User: The target is a bacterial DUF3168 domain-containing protein.

Target sequence: MSPQQELFSQFRVALEKAFPDRVYDGDLPPEDTPYPFIYIGNTQDSASYQVKGGFFGRVNITIHAWTNNIRARGDFSSLLFGIRRIAQSIDASPSYGWCMSGGDEDILPDDTTSEPLMHGLVNCEYKYWRK

Starting nanobody, numbered sequentially along the chain: QVKLQESGGGLVQPGESLTLSCAVSVRSLDGLALGWYRQAPGKQREMVASIIMERFIMYLDSVKGRFTVSRDNTKNTVKLQMNSLKPEDTAIYYCNALDLSSSRLGEYWGQGTQVTVSS

Computed backbone of the complex, before any changes:
């Protein structure tokens, strides 16, 4: 499998362990989906890089979360921090080794829906190599 | 290795309350996602309540407002206060820990404690 697909699958499994029945990918869930929920965003380009002893590349992935509890920013920040710790836990997939090399978190207001929301982003960058 | 020991299950009448407790054999609860799952006869295990990163709490929709999960960082315990119990809450309740500080997300389960709400 491609590095992007293997990372996506590992993320899906790990997030489902921590947030049962709250994780979505592909199509966005319906507007009446219970909050909070987590959405696995698209992956970004791999940069190929020859290193001593193996193949080296990078994958970026963004994890999204939404909450309607807009007065509990501290609790929502804790959710995003939990997602980042889960991201750090990913160190292997069937064909590749992984190391998280960077990341950040943002919380944005979302007034595009029928009720105000907070929209969280956890941006994750990984380096990978063939096993 | 993380070990989990549940207590507080029993037989109660509808509308009564019960408190489950889980002792967690660790130096610190830091880095653990902690929660309660239940399994009724003939059904799949389902998450009832969970605490992630000390402050983020989730509940199963059918128990929200009736159940409260909490953790005690000095005693290394997790509690589930169950109010307004219904026959539908009858299940084996399991304490669960997910180690968010580990590279492979270590997952640990207790043996379970039976909660029975008579009909």
């Amino acid at each position: 499998m491609s590095p992007q697909q293997e990372l996506f699958s590992q993320f899906r499994v790990a997030l489902e362990k921590a947030f049962p029945d709250r994780v979505y990918d592909g199509d966005l869930p319906p507007e009446d989906t219970p909050y909070p929920f987590i959405y696995i965003g698209n992956t970004q380009d791999s940069a190929s890089y020859q290193v001593k002893g193996g193949f080296f590349g990078r994958v970026n992935i963004t994890i999204h979360a939404w909450t309607n509890n807009i007065r509990a920013r501290g609790d929502f920040s804790s959710l995003l921090f939990g997602i980042r710790r889960i991201a750090q836990s990913i160190d292997a997939s069937p064909s590749y080794g992984w190391c998280m090399s960077g990341g950040d978190e943002d919380i944005l207001p979302d007034d595009t829906t029928s009720e105000p929301l907070m929209h969280g982003l956890v941006n994750c960058e990984y380096k990978y190599w063939r096993k | 290795q993380v070990k989990l020991q549940e207590s507080g299950g029993g037989l109660v009448q509808p509308g009564e309350s019960l408190t489950l407790s889980c002792a967690v054999s660790v130096r610190s609860l830091d880095g653990l996602a902690l929660g309660w799952y239940r399994q009724a006869p003939g059904k799949q295990r389902e998450m009832v309540a969970s605490i992630i990163m000390e402050r983020f709490i989730m509940y199963l929709d059918s128990v929200k407002g009736r159940f409260t999960v909490s953790r005690d960082n000095t005693k290394n315990t997790v509690k589930l206060q169950m109010n307004s119990l219904k026959p539908e809450d009858t299940a084996i309740y399991y304490c669960n820990a997910l180690d968010l500080s580990s590279s492979r997300l270590g997952e640990y389960w207790g043996q379970g404690t039976q909660v029975t709400v008579s009909s």

Every structure and effect on binding here is computed, judged from a model's assessment of the interface rather than measured.

What does L100->Q do in the nanobody's CDR3?

Reply: Predicted binding is greatly reduced. L100 rests against the target's helical I86, whereas with glutamine the model finds no reliable placement for the binder. A polar amide is probably a poor partner for that hydrocarbon side chain.

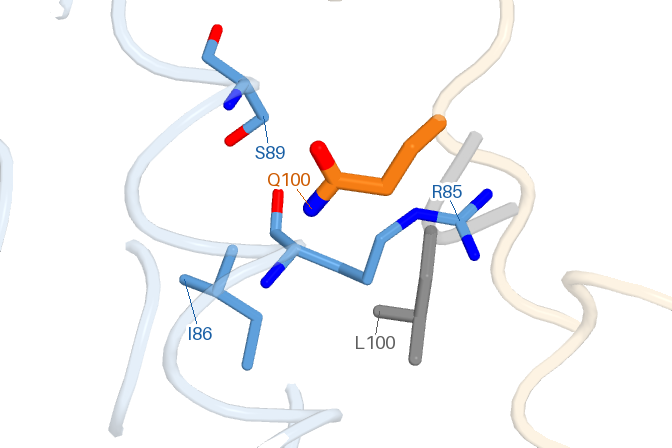
L100->Q is overlaid on the earlier pose near target R85, I86 and S89, with the old side chain gray, the new one orange and target residues blue. Dashes in these pictures mark polar contacts in a single prediction; the discussion ignores those that don't recur across predictions.

User: What about R55->L + F56->L + L105->F + E107->D?

Reply: This candidate ranks far worse, and its pose is uncertain. In CDR2, it gives up R55's salt bridge to target D75 and the F56 ring that meets target P36 and L79. In CDR3, it enlarges L105 beside target A14, I86 and S89 and shortens E107, which grazes target K17. No single mutation can be blamed.

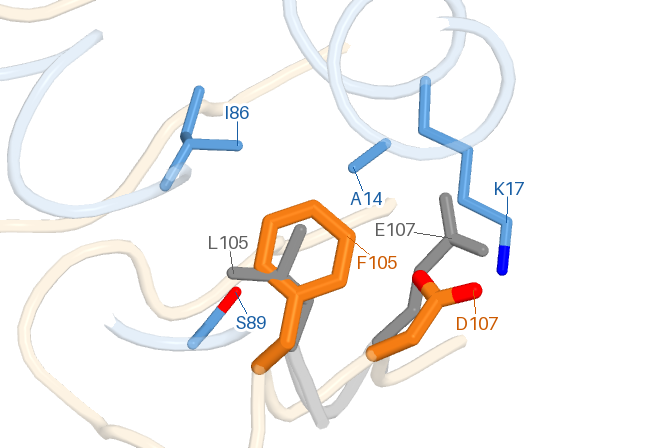
L105->F and E107->D are shown with target A14, K17, I86 and S89.

User: And Y59->N + L98->G?

Reply: The pair is predicted to be very harmful. CDR2's Y59 only brushes target R22, but CDR3's L98 lies against target K17 and A18. Glycine removes that side chain and may loosen the loop, though the new complex is too uncertain to confirm this.

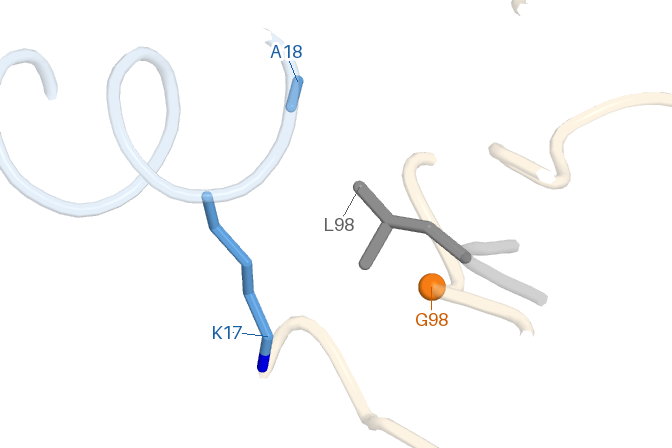
L98->G appears beside target K17 and A18.

User: How does F56->V + M58->V fare in CDR2?

Reply: It is predicted to impair binding severely, leaving no dependable pose. F56 spans target P36, D75 and L79, while M58 touches target F19. Valine is also hydrophobic, but may be too short to reach these residues.

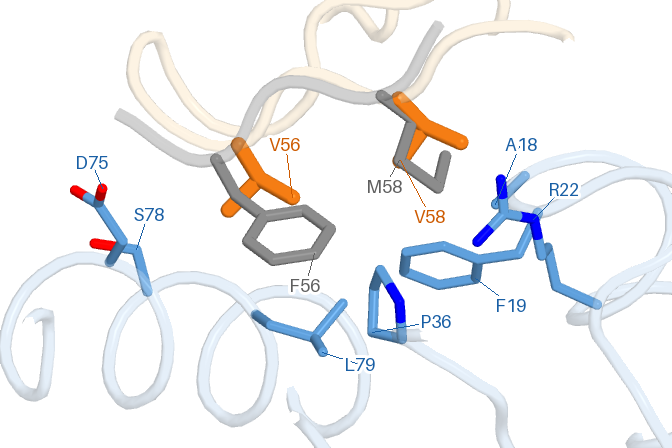
F56->V and M58->V are drawn with target residues including F19, P36, D75 and L79.

User: What happens with E54->D + M58->F + L105->V + G106->I?

Reply: Predicted binding drops sharply, and the binder cannot be placed with confidence. E54 and G106 have no consistent target partner, while M58 meets target F19 and L105 meets target A14, I86 and S89. Added bulk at 58 or lost flexibility at 106 could matter, but the effects are inseparable.

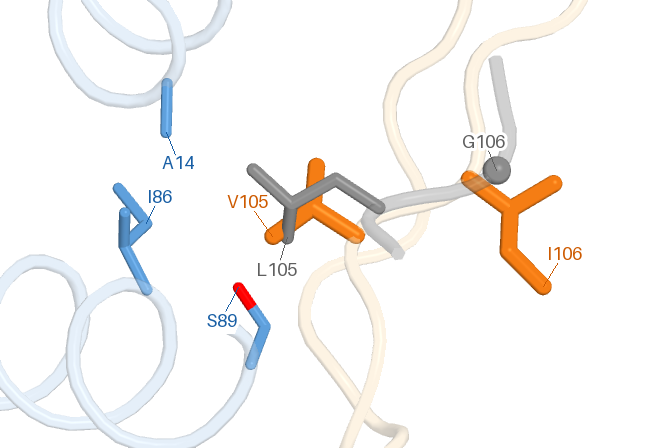
L105->V and G106->I are shown near target A14, I86 and S89.

User: And M53->E + L105->V?

Reply: This ranks better and becomes the running best. In CDR2, E53 keeps methionine's contacts with target S78 and F81 and adds a salt bridge to target R85, which binder D30 now also pairs with. V105 stays by target A14 but leaves I86 and S89 for K17, making a backbone hydrogen bond there. Binder R104 loses its salt bridge to target D91.

Charge pairing at R85 plausibly helps, though neither mutation is tested alone. Valine at 105 is evidently tolerable in this setting.

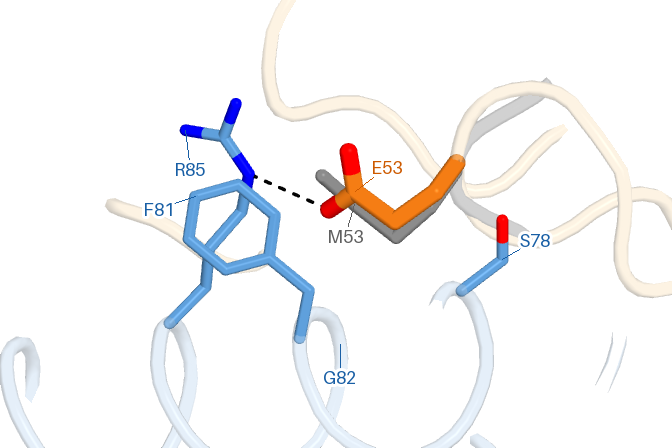
M53->E is shown with target S78, F81, G82 and R85.

User: What does I52->T + L98->F + S101->F + E107->Y do to that design?

Reply: It ranks much worse, with no trustworthy pose. CDR2's I52 covers target A18 and F19, and threonine offers them less nonpolar surface. L98 gains bulk beside target A18, while the other new rings forfeit S101's hydrogen bond to target R85 and E107's salt bridge to target K17. Any of these could contribute.

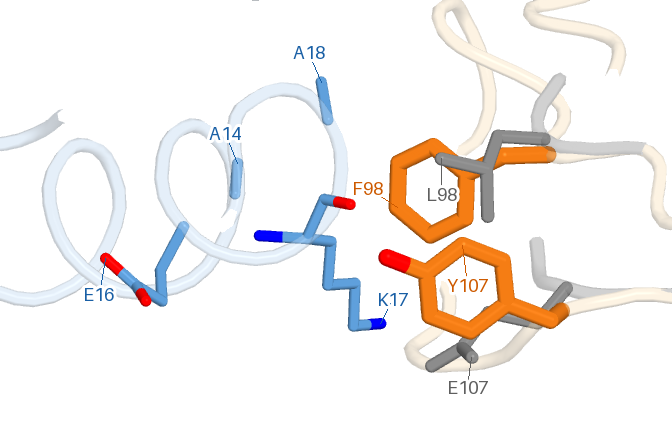
E107->Y and L98->F are overlaid on the earlier pose near target A14, E16, K17 and A18.

User: How about D30->N + E53->M + R104->N + E107->G?

Reply: These mutations are predicted to be strongly harmful. They remove the acids pairing with target R85 (D30 and E53) and K17 (E107), and also replace R104, which has a backbone hydrogen bond to K17. Lost charge pairing is a reasonable suspect, but the resulting pose is unreliable.

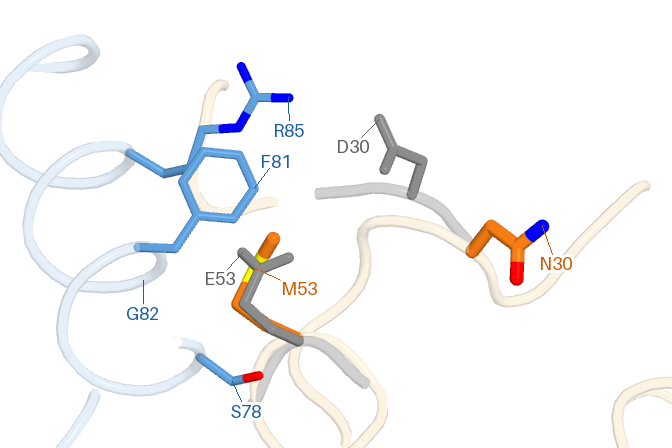
E53->M and D30->N appear with target S78, F81, G82 and R85.

User: What about G31->L alone, in CDR1?

Reply: Predicted binding is improved, so the running best now carries L31. Glycine only skims target R85, whereas L31 forms a backbone hydrogen bond with it. Neighboring L32 settles against target G82 and I86, and framework Y37 against target P20, although some CDR2 contacts disappear. Since the new bond involves the backbone, leucine may act by shaping the loop.

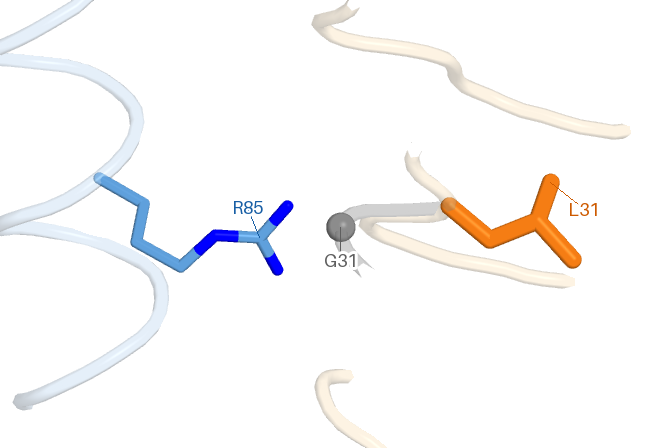
G31->L is shown beside target R85.

User: And D30->T + R55->W?

Reply: This candidate ranks worse. T30 trades a salt bridge with target R85 for a backbone hydrogen bond, and binder L29 gains one too. R55 lies along target G74, D75 and S78 and pairs with D75's charge, while tryptophan makes only glancing contact. The new hydrogen bonds apparently do not make up for these losses.

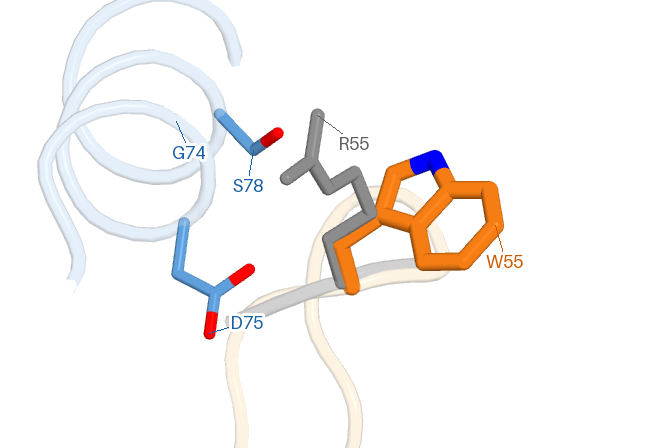
R55->W is drawn with target G74, D75 and S78.

User: What is the effect of I57->T + R104->N?

Reply: Predicted binding is essentially unchanged, and the running best stays as it is. Neither residue at CDR2 position 57 engages the target consistently. At 104, a faint touch on target S89 gives way to one on Q10. Both positions seem peripheral in this design.

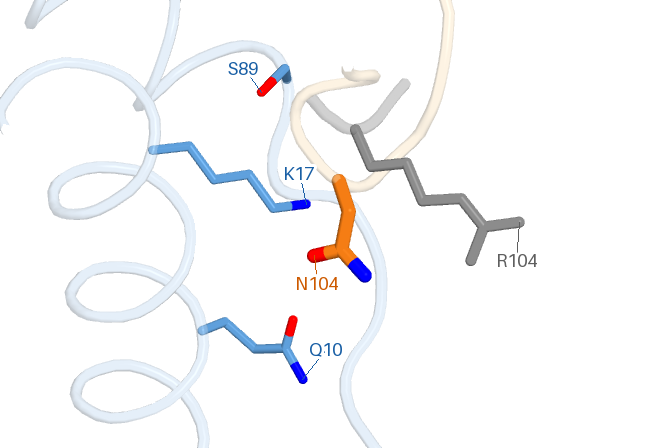
R104->N is shown with target Q10, K17 and S89.

User: How does I52->T + L98->D do?

Reply: It is predicted to impair binding greatly, and no convincing pose emerges. I52 sits against target F19 and L79, and L98 against target A18. Putting a hydroxyl and a charge on this nonpolar surface probably costs hydrophobic contact, although the two mutations cannot be weighed separately.

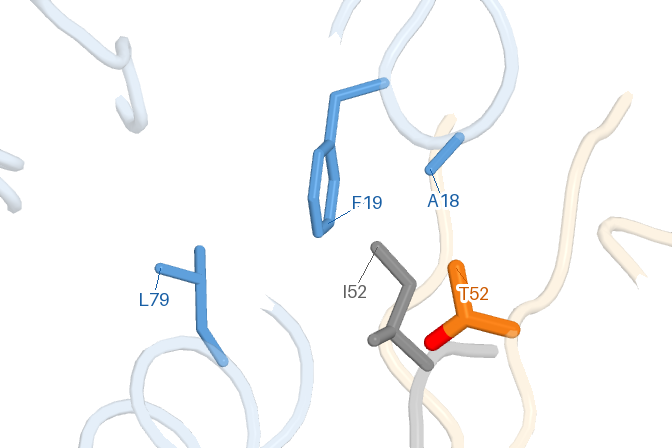
I52->T appears beside target A18, F19 and L79.

User: And R55->Y + F56->N + Y59->R + L100->I?

Reply: The combination ranks far worse, with the binder's placement in doubt. It removes R55's charge opposite target D75 and the F56 ring among target P36, F76 and L79. It also alters Y59, which has a backbone hydrogen bond to target R22, and reshapes L100 beside target R85. With so much changed, this says little about isoleucine itself.

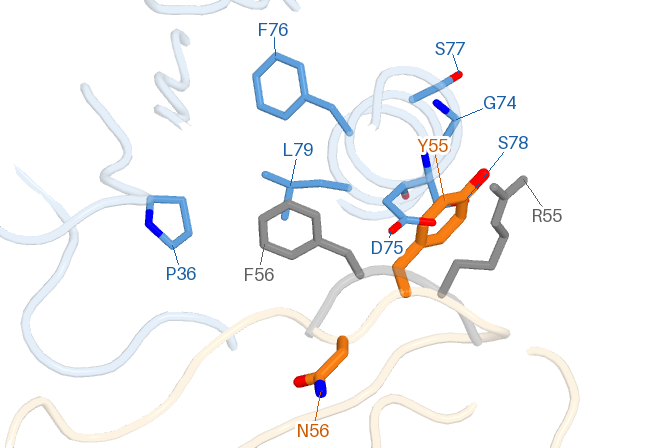
R55->Y and F56->N are overlaid on the earlier pose near target residues including P36, D75, F76 and L79.

User: What about S28->I + L29->S + D99->Q + S101->Y?

Reply: The set is predicted to be helpful, and all four mutations join the running best. None of these CDR1 and CDR3 positions has a steady target contact beforehand, and afterward only Y101 grazes target S89. Nearby, L100 gains contact with target I86 and S102 hydrogen-bonds to target D91. At target R85, D30 swaps its salt bridge for a backbone hydrogen bond, and L31 loses its bond.

The loops may be rearranging, but the contacts do not clearly explain the gain.

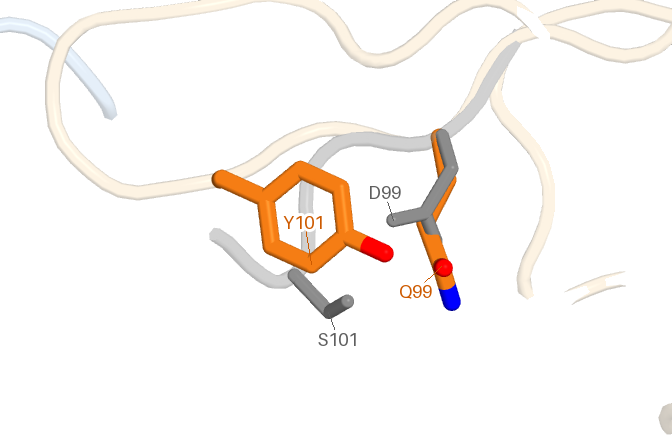
S101->Y and D99->Q are shown with the old binder overlaid on the new pose, and no target residue close enough to draw.

User: And F56->W + L100->S?

Reply: Predicted binding is much reduced. W56 keeps the contacts with target P36, D75, F76 and L79 and adds T67. S100 hydrogen-bonds to the backbone of target R85 but gives up leucine's fit against R85 and I86, and binder S103 loses its hydrogen bonds to target D91 and A92. Serine is the likelier cause, given the L100->Q result, though tryptophan is not cleared.

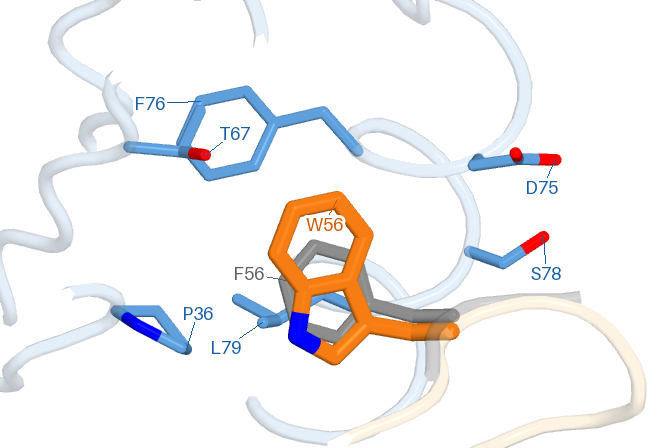
F56->W is drawn with target P36, T67, D75, F76, S78 and L79.

User: Which design comes out best, and what does this target want?

Reply: The best combines S28->I + L29->S + G31->L + M53->E + D99->Q + S101->Y + L105->V. It ranks far better than the start, with a confidently predicted interface.

Its sequence is: QVKLQESGGGLVQPGESLTLSCAVSVRISDLLALGWYRQAPGKQREMVASIIEERFIMYLDSVKGRFTVSRDNTKNTVKLQMNSLKPEDTAIYYCNALQLYSSRVGEYWGQGTQVTVSS

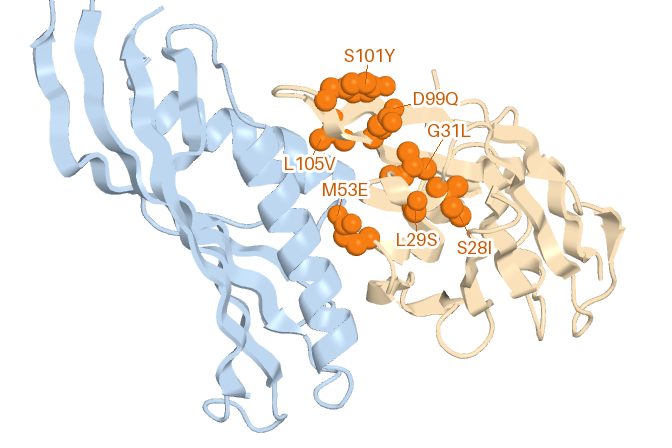
The whole final complex shows the target in pale blue and the binder in pale orange, with side chains that differ from the start as orange spheres.

The predictions favor a hydrophobic center. Binder L100 and L32 cover target I86, I52 and M58 meet F19, F56 spans P36, F76 and L79, and L98 and V105 lie by A18 and A14. Framework Y37 and M47 flank target P20.

Around that center, they favor an acid at binder 53 facing target R85, arginine at 55 facing D75, and serines at 102 and 103 hydrogen-bonding around D91. Leucine is preferred to glycine at 31, while 57 and 104 tolerate the substitutions tried together there.

They disfavor polar replacements at 52, 98 and 100, smaller side chains at 56, and losing the charges that face target R85 and D75. Only the preferences at 31 and 100 rest on single mutations, so the others are inferences from combined changes.